# Binder design against a tautomerase cis-CaaD-like protein

The target is a tautomerase cis-CaaD-like domain-containing protein from Gammaproteobacteria.

Target sequence: MPTYIVYHAENAFTAAEKKSLAKNIINAHTSVTGAQRLFGQVMFRELKSEDWYLAGEEIDRPFVFLFAYVRAGRDVESKHELIRELNKVLVEAASVVPERAWVSLSEIPAENLMEYGQILPNPGHESEWLAGLPQAIKEAIFANSGEVIN

Starting binder: SNLADLSPESRQQAENLLPDILVTYGIFYELAKQRNPGDPEKIAKVFAAIDEGRAEDMELYRQRVERLRERDARRAAQ

Co-folded model of the target and the binder:
């Protein structure tokens, strides 16, 4: 957690652009919230023109829509700051006007989330939780972090 | 770094973040050694990659502290 889902048109992003956008989304999240990059995930979902409508009409201009799922407990100012920063990241990545980069923020209580087989801690309790993880889970996190050289 | 000018709330939030970085990278250095026994060249290579990740996280931490300072200023202006 966080989990981000980027909905976009067919061929809106190359693979390299997706990699860059995924990194920039997580960096924006971490810079605004302080949450570590290790648990940030980004998924991309492509929509055909016949599958995406606004006001009853097929979208005929570039749009990008980010669903943002975050742990509950942050104040409204921090959430608005995050939404605005994510809009900026999308605008740059998709070359769209700000009005066509939409962001939805959903909060999930940490106790309703399981990652690496572990119920998540509330924001601000990460260090105790990390230190207390089973050794096999610490190894799985390390393997997924990108600091491992094969 | 310098948290003295933050509000009590913002200072606590910043102070909660630094131990997460220290614990995470401590775990990573230890695992790098455990996974590459007897291979000091590989350990050094993985340590260098870990150092780069830590530097990135420290920069994001600095950015968070600055955002908290900006938030304090906005709240005081109300």
């Amino acid at each position: 957690m966080p989990t981000y889902i980027v909905y976009h048109a067919e061929n809106a992003f190359t693979a390299a652009e997706k990699k860059s956008l995924a990194k920039n989304i997580i960096n924006a999240h971490t810079s605004v919230t302080g949450a570590q990059r290790l648990f940030g995930q980004v998924m991309f979902r492509e929509l055909k023109s016949e599958d995406w409508y606004l006001a009853g009409e097929e979208i005929d201009r570039p749009f990008v829509f980010l669903f943002a799922y975050v742990r509950a407990g942050r104040d409204v100012e921090s959430k608005h700051e995050l939404i605005r920063e994510l809009n900026k990241v999308l605008v740059e990545a998709a070359s769209v006007v700000p009005e066509r980069a939409w962001v939805s923020l959903s909060e999930i209580p940490a106790e309703n989330l399981m990652e690496y087989g572990q119920i998540l801690p509330n924001p601000g309790h990460e260090s105790e939780w990390l230190a207390g993880l089973p050794q096999a889970i610490k190894e799985a996190i390390f393997a997924n972090s990108g600091e491992v050289i094969n | 770094s310098n948290l003295a000018d933050l509000s009590p709330e913002s200072r606590q939030q910043a102070e909660n973040l630094l131990p997460d970085i220290l614990v995470t990278y401590g775990i990573f250095y230890e695992l790098a050694k455990q996974r590459n026994p007897g291979d000091p060249e590989k350990i050094a290579k993985v340590f260098a990659a870990i150092d780069e990740g830590r530097a990135e996280d420290m920069e994001l931490y600095r950015q968070r502290v600055e955002r908290l300072r900006e938030r304090d200023a906005r709240r005081a202006a109300q």

All structures and binding outcomes here are predicted, not measured.

## 1. Ala49→Ser

In the Ala49→Ser variant, the binder's predicted hold is essentially unchanged. Ala49, on the binder's second helix, only grazes target Glu147 and Ile149, and serine merely brushes Glu147. The starting design remains the baseline.

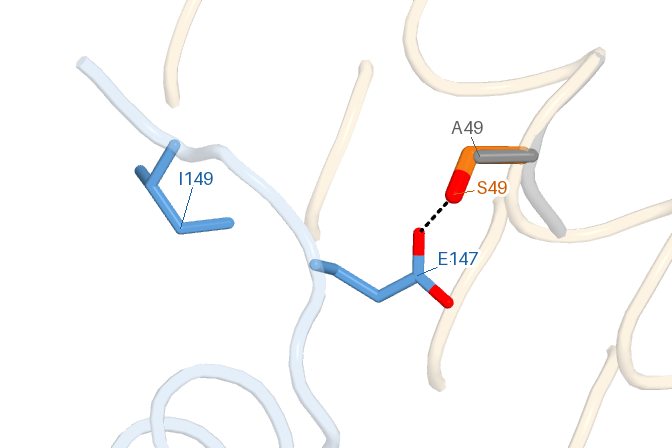
Ala49→Ser beside target Glu147 and Ile149, with the old side chain gray, the new one orange and target residues blue. Dashes in these pictures mark polar contacts in a single prediction; the text goes by what most predictions agree on, which may be fewer bonds.

## 2. Leu17→Tyr and Arg67→Gln

With both included, the binder is expected to underperform the baseline. Leu17, on the first helix, rests against target Gly34, while Arg67, on the second, forms salt bridges with target Glu81 and Glu85. Glutamine lacks that charge, but the variant has no reliable modelled placement, so the cause is uncertain. Neither change stays.

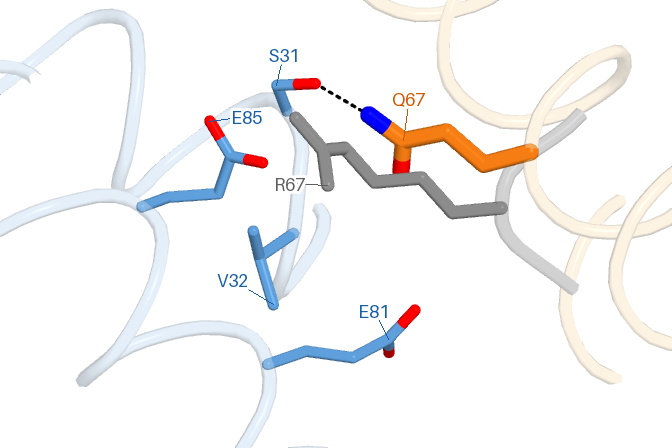
Arg67→Gln with target Ser31, Val32, Glu81 and Glu85.

## 3. Phe28→Trp and Arg35→Phe

With these changes, the modelled hold stays about the same. Tryptophan keeps Phe28's hydrophobic contacts with target Leu38, Ile141 and Phe142 but loses Ser145. Phe35 meets target Phe142, as arginine did, and adds Glu139. The larger ring seems tolerated, but the baseline stands.

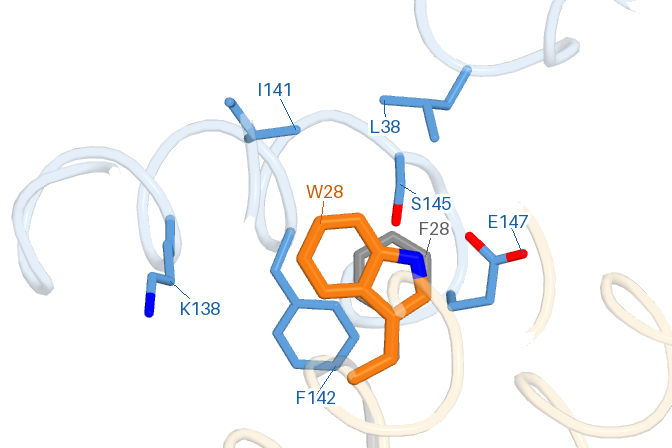
Phe28→Trp among target Leu38, Ile141, Phe142 and Ser145.

## 4. Glu56→Leu and Arg64→Gly

The predicted affinity roughly equals the baseline's. Leu56 trades salt bridges with target Lys23 and Arg37 for packing against Arg37. Gly64 gives up arginine's coverage of target Ser31 through Gly34 and its hydrogen bond to the Val32 backbone. The contacts do not explain why these losses cost so little. The pair is set aside.

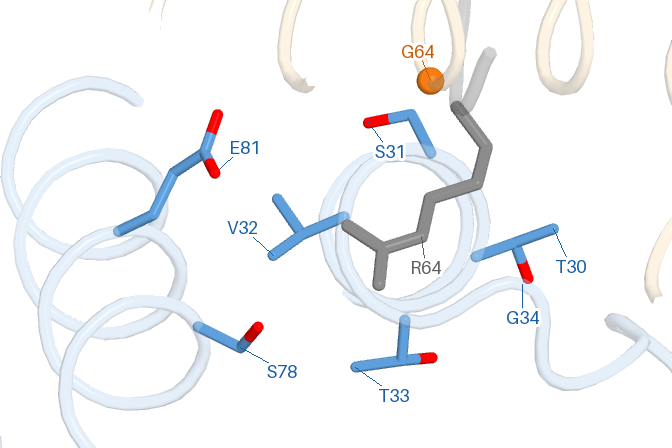
Arg64→Gly beside target Ser31, Val32, Thr33 and Gly34.

## 5. Lys33→Ala

In this variant, the computed hold is stronger. Neither residue at this first-helix position touches the target consistently, so contacts offer no explanation. Alanine favors helices and may steady the binder's fold. This becomes the baseline.

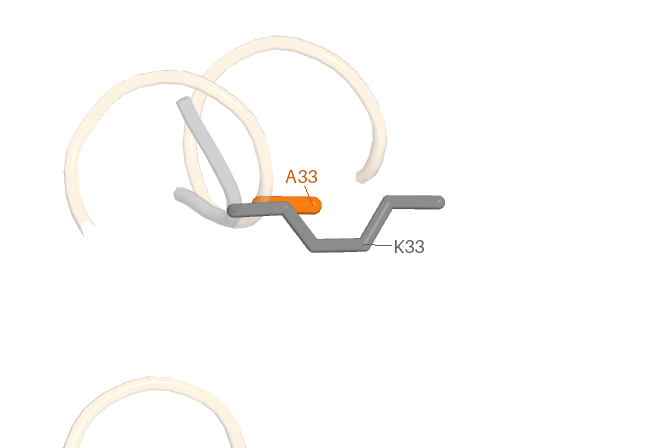
Lys33→Ala, with no target residue near enough to draw.

## 6. Leu60→Ile

With isoleucine here, the binder is predicted to fall behind the baseline. Both side chains lie against target Asn27, Thr30, Ser31 and Arg37, but binder Gly53 loses its backbone hydrogen bond to Arg37, and binder Gln63 leaves Ser31. Isoleucine branches closer to the backbone, which may shift how the helix sits. Leucine stays.

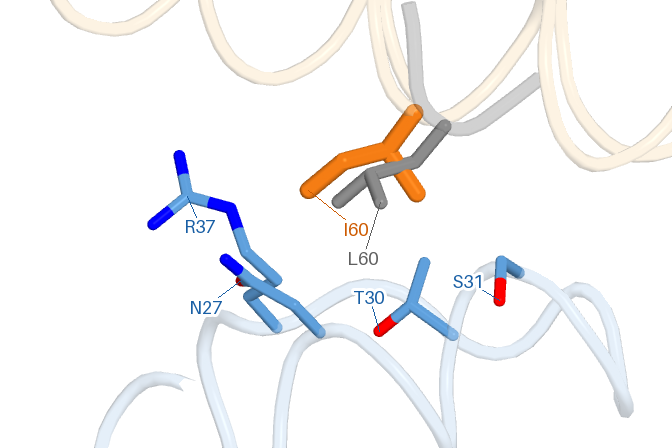
Leu60→Ile against target Asn27, Thr30, Ser31 and Arg37.

## 7. Glu56→Phe

With Glu56→Phe, the predicted hold loosens. The ring lies against target Asn27 and Arg37, replacing salt bridges to Lys23 and Arg37, and binder Gly53's backbone bond to Arg37 disappears. Since leucine was tolerated in variant 4, the ring's bulk may matter more than the lost charge. Glutamate stays.

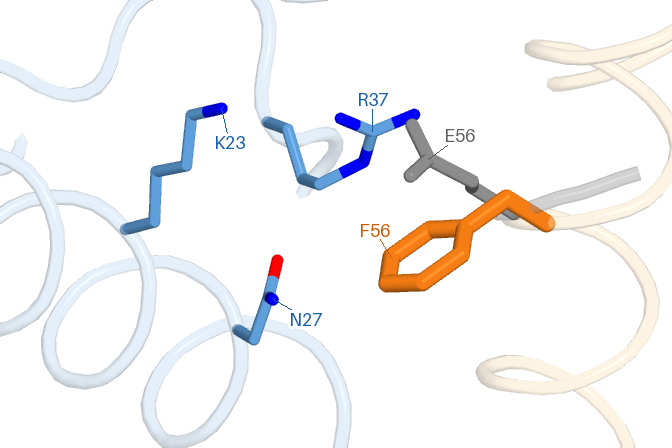
Glu56→Phe near target Lys23, Asn27 and Arg37.

## 8. Arg67→Trp and Arg74→Asn

The expected affinity trails the baseline's by a wide margin. The changes remove charges that paired Arg67 with target Glu81 and Glu85, and Arg74 with target Glu77. No dependable binding arrangement emerges, though two setbacks involving Arg67 suggest that this acidic patch wants a positive partner. Both changes are dropped.

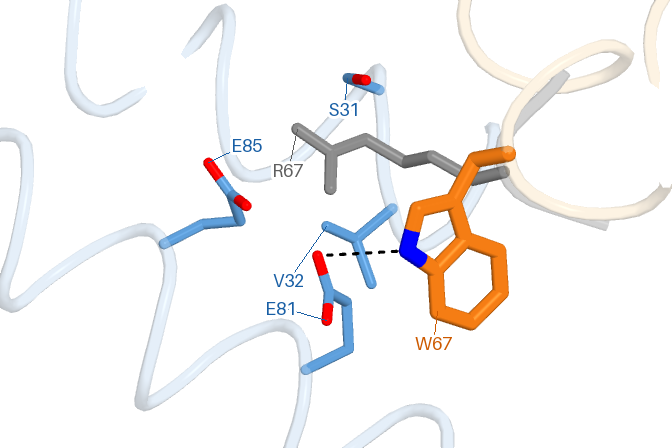
Arg67→Trp with target Ser31, Val32, Glu81 and Glu85.

## 9. Gln34→Ala and Arg71→Leu

In this variant, the modelled hold is weaker. Ala34 loses the hydrogen bond to target Gln135. Leu71 still touches target Glu77 but cannot keep the salt bridge to Asp75, and binder Arg74's bridge to Glu77 also goes. Either change could be responsible, and neither is kept.

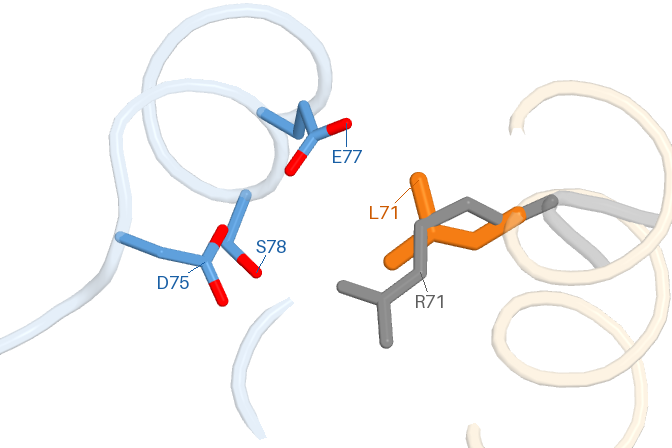
Arg71→Leu beside target Asp75, Glu77 and Ser78.

## 10. Leu31→Arg and Leu60→Gly

With these included, the binder is expected to fall far short of the baseline, and its placement is unresolved. Arg31 brings a positive charge to where leucine nestled against target Lys138, Glu139 and Phe142. Gly60 removes the side chain covering target Asn27, Thr30, Ser31 and Arg37. Disrupting packing on both helices is a plausible cause. Both leucines stay.

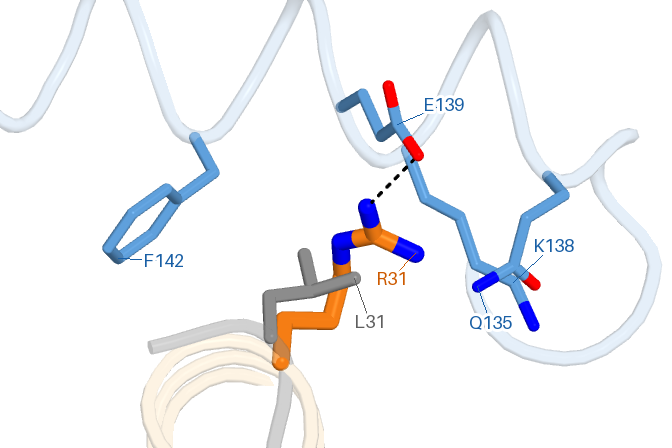
Leu31→Arg with target Gln135, Lys138, Glu139 and Phe142.

## 11. Pro19→Lys and Leu31→Ile

With this pair, the predicted hold tightens greatly. Lys19 reaches target Ser127, whereas proline had no lasting contact, and Ile31 keeps leucine's partners, target Lys138, Glu139 and Phe142. Binder Phe28 gains contact with target Leu38, and binder Asp20 bonds to the Ser127 backbone in place of its side chain. Removing proline may regularize the first helix, or isoleucine may fit better. Both enter the baseline.

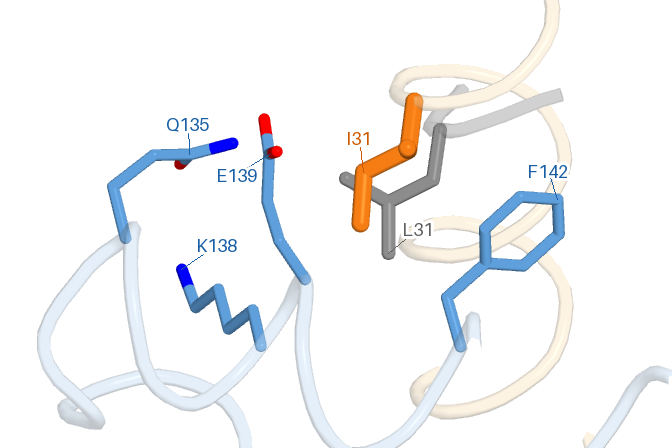
Leu31→Ile against target Lys138, Glu139 and Phe142.

## 12. Ile27→Leu and Asp57→Glu

The computed affinity trails the baseline's. Leu27 retains contact with target Leu130 and Lys138, and Glu57 retains the salt bridge to target Arg37. However, binder Arg35 loses its bridge to target Glu139, and binder Glu56 stops packing against Arg37. Even conservative changes can apparently disturb their neighbors. Neither is kept.

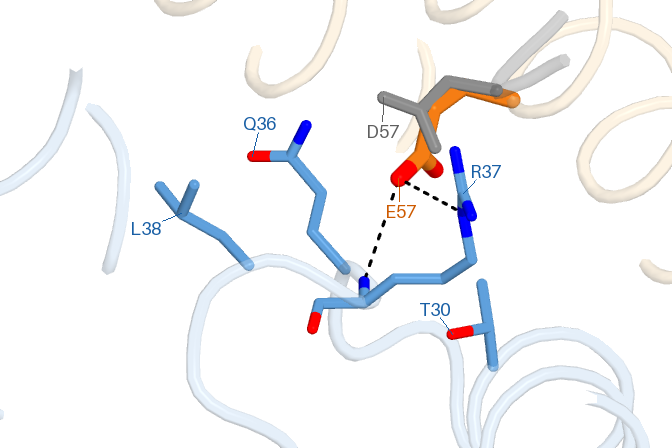
Asp57→Glu near target Thr30, Gln36, Arg37 and Leu38.

## 13. Val23→Ala, Arg35→Lys, Asp57→Glu and Arg64→Val

In this variant, the predicted hold is much weaker. Ala23 loses target Ala131. Lys35 touches target Glu139 but gives up the salt bridge and the contact with Phe142. Glu57 keeps its bridge to target Arg37 without the packing, and Val64 loses hydrogen bonds to the backbone of target Val32 and Thr33. The losses may add up, and all four changes are discarded.

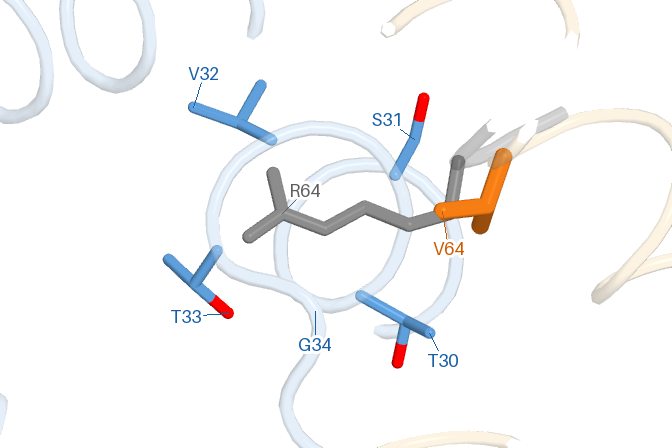
Arg64→Val beside target Thr30 through Gly34.

## 14. Glu52→Arg, Leu60→Val, Arg64→Glu and Arg74→Gln

With these included, the binder is predicted to lag far behind the baseline. Val60 reaches only target Thr30, losing Asn27 and Arg37, while Glu64 keeps only target Gly34. Positions 52 and 74 had just glancing contacts, so thinner packing at 60 and 64 is the likelier cause. The baseline stands.

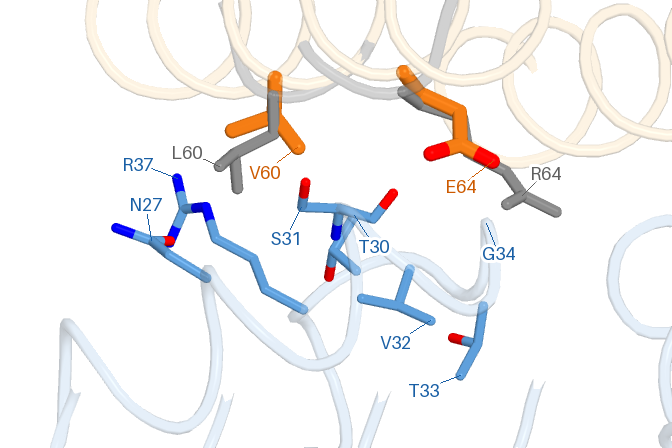
Arg64→Glu and Leu60→Val with target Asn27, Thr30, Gly34 and Arg37.

## 15. Ile27→Met and Phe28→Met

With two methionines, the modelled hold loosens. Met27 keeps target Leu130 and exchanges Lys138 for Ala131 and Phe142. Phe28 spanned target Leu38, Ile141, Phe142, Ser145 and Ile149, but Met28 reaches only Phe142. A flexible chain probably fills this patch less well than a ring. Neither change stays.

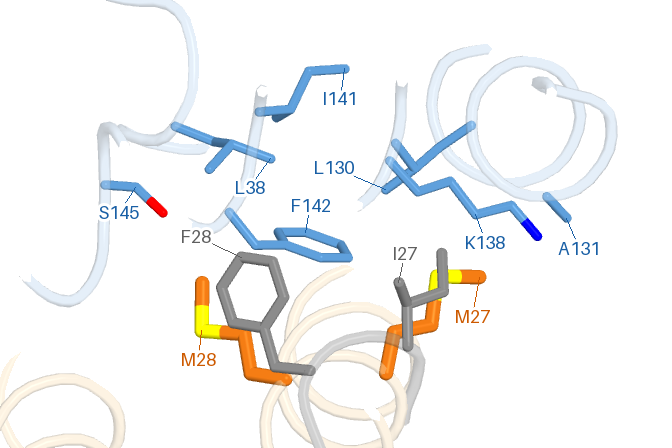
Phe28→Met and Ile27→Met among target Leu38, Leu130, Ile141 and Phe142.

## 16. Leu17→Met, Tyr25→Leu, Gly53→Ser and Arg64→Phe

The predicted affinity exceeds the baseline's. Ser53 preserves the backbone bond to target Arg37 and adds a hydrogen bond to target Glu147. Phe64 covers target Ser31 through Gly34, though without arginine's hydrogen bonds. Met17 keeps target Gly34 but loses Thr30 and Gln36, and Leu25 loses tyrosine's faint contact with Arg37. Binder Lys42 and Val46 also gain contacts with the target's tail, at Asn150 and Ile149 respectively. No single change can be credited, and all four join the baseline.

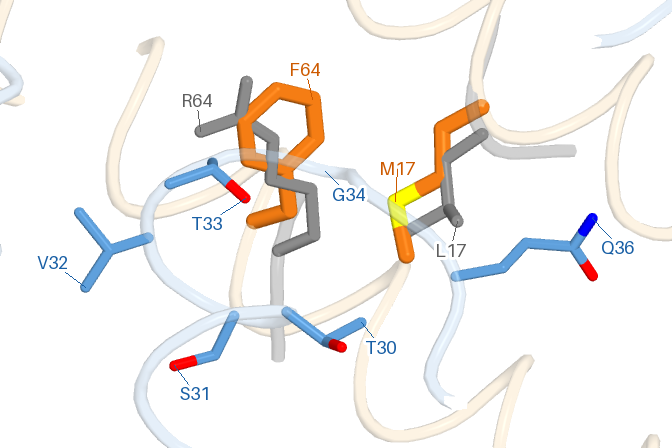
Arg64→Phe and Leu17→Met beside target Thr30 through Gly34 and Gln36.

## 17. Arg74→Ile

In this variant, the computed hold is about the same. Isoleucine loses the salt bridge to target Glu77 and finds no steady partner, so that bridge appears dispensable. The change is not adopted.

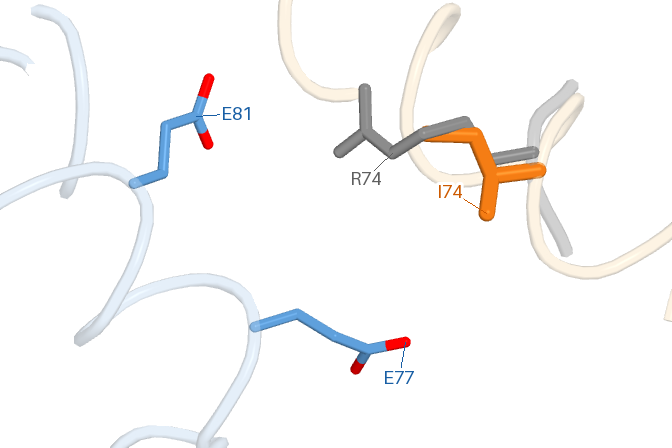
Arg74→Ile near target Glu77 and Glu81.

## What this target wants from a binder

Variant 16 is the best design, predicted to bind far better than the start. It carries Leu17→Met, Pro19→Lys, Tyr25→Leu, Leu31→Ile, Lys33→Ala, Gly53→Ser and Arg64→Phe.

Final binder: SNLADLSPESRQQAENMLKDILVTLGIFYEIAAQRNPGDPEKIAKVFAAIDESRAEDMELYRQFVERLRERDARRAAQ

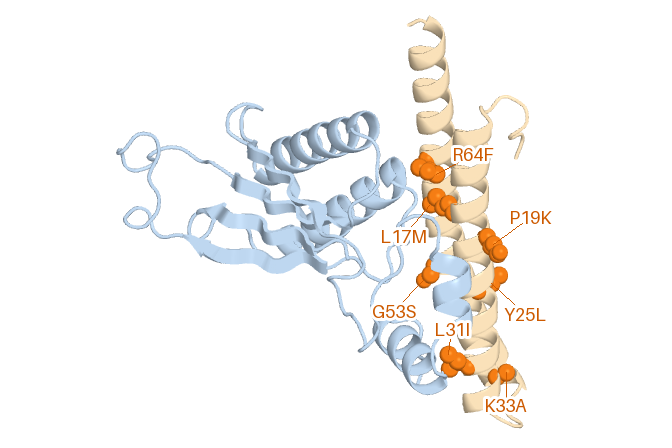
The final complex, with the target pale blue, the binder pale orange and side chains that differ from the start as orange spheres.

On the binder's first helix, the predictions favor hydrophobic packing against target Leu38, Leu130, Lys138, Ile141 and Phe142, supplied by isoleucines at 27 and 31 and an aromatic ring at 28. They also favor alanine at 33, away from the interface. Lysine at 19 accompanies the largest gain, although it is never tested alone.

On the second helix, they favor Leu60 against target Asn27 and Thr30, and the acidic Glu56 and Asp57 beside target Arg37. Ser53 and Phe64 suit the best model, though glycine at 64 is tolerated in one pairing. Arg67 and Arg71 complement target Glu81, Glu85 and Asp75, while Arg74 appears optional.

The clearest changes to avoid, each predicted to weaken binding on its own, are isoleucine at 60 and phenylalanine at 56. Combined changes also argue against shrinking 60, placing arginine at 31, losing the ring at 28 or removing the charge at 67 or 71.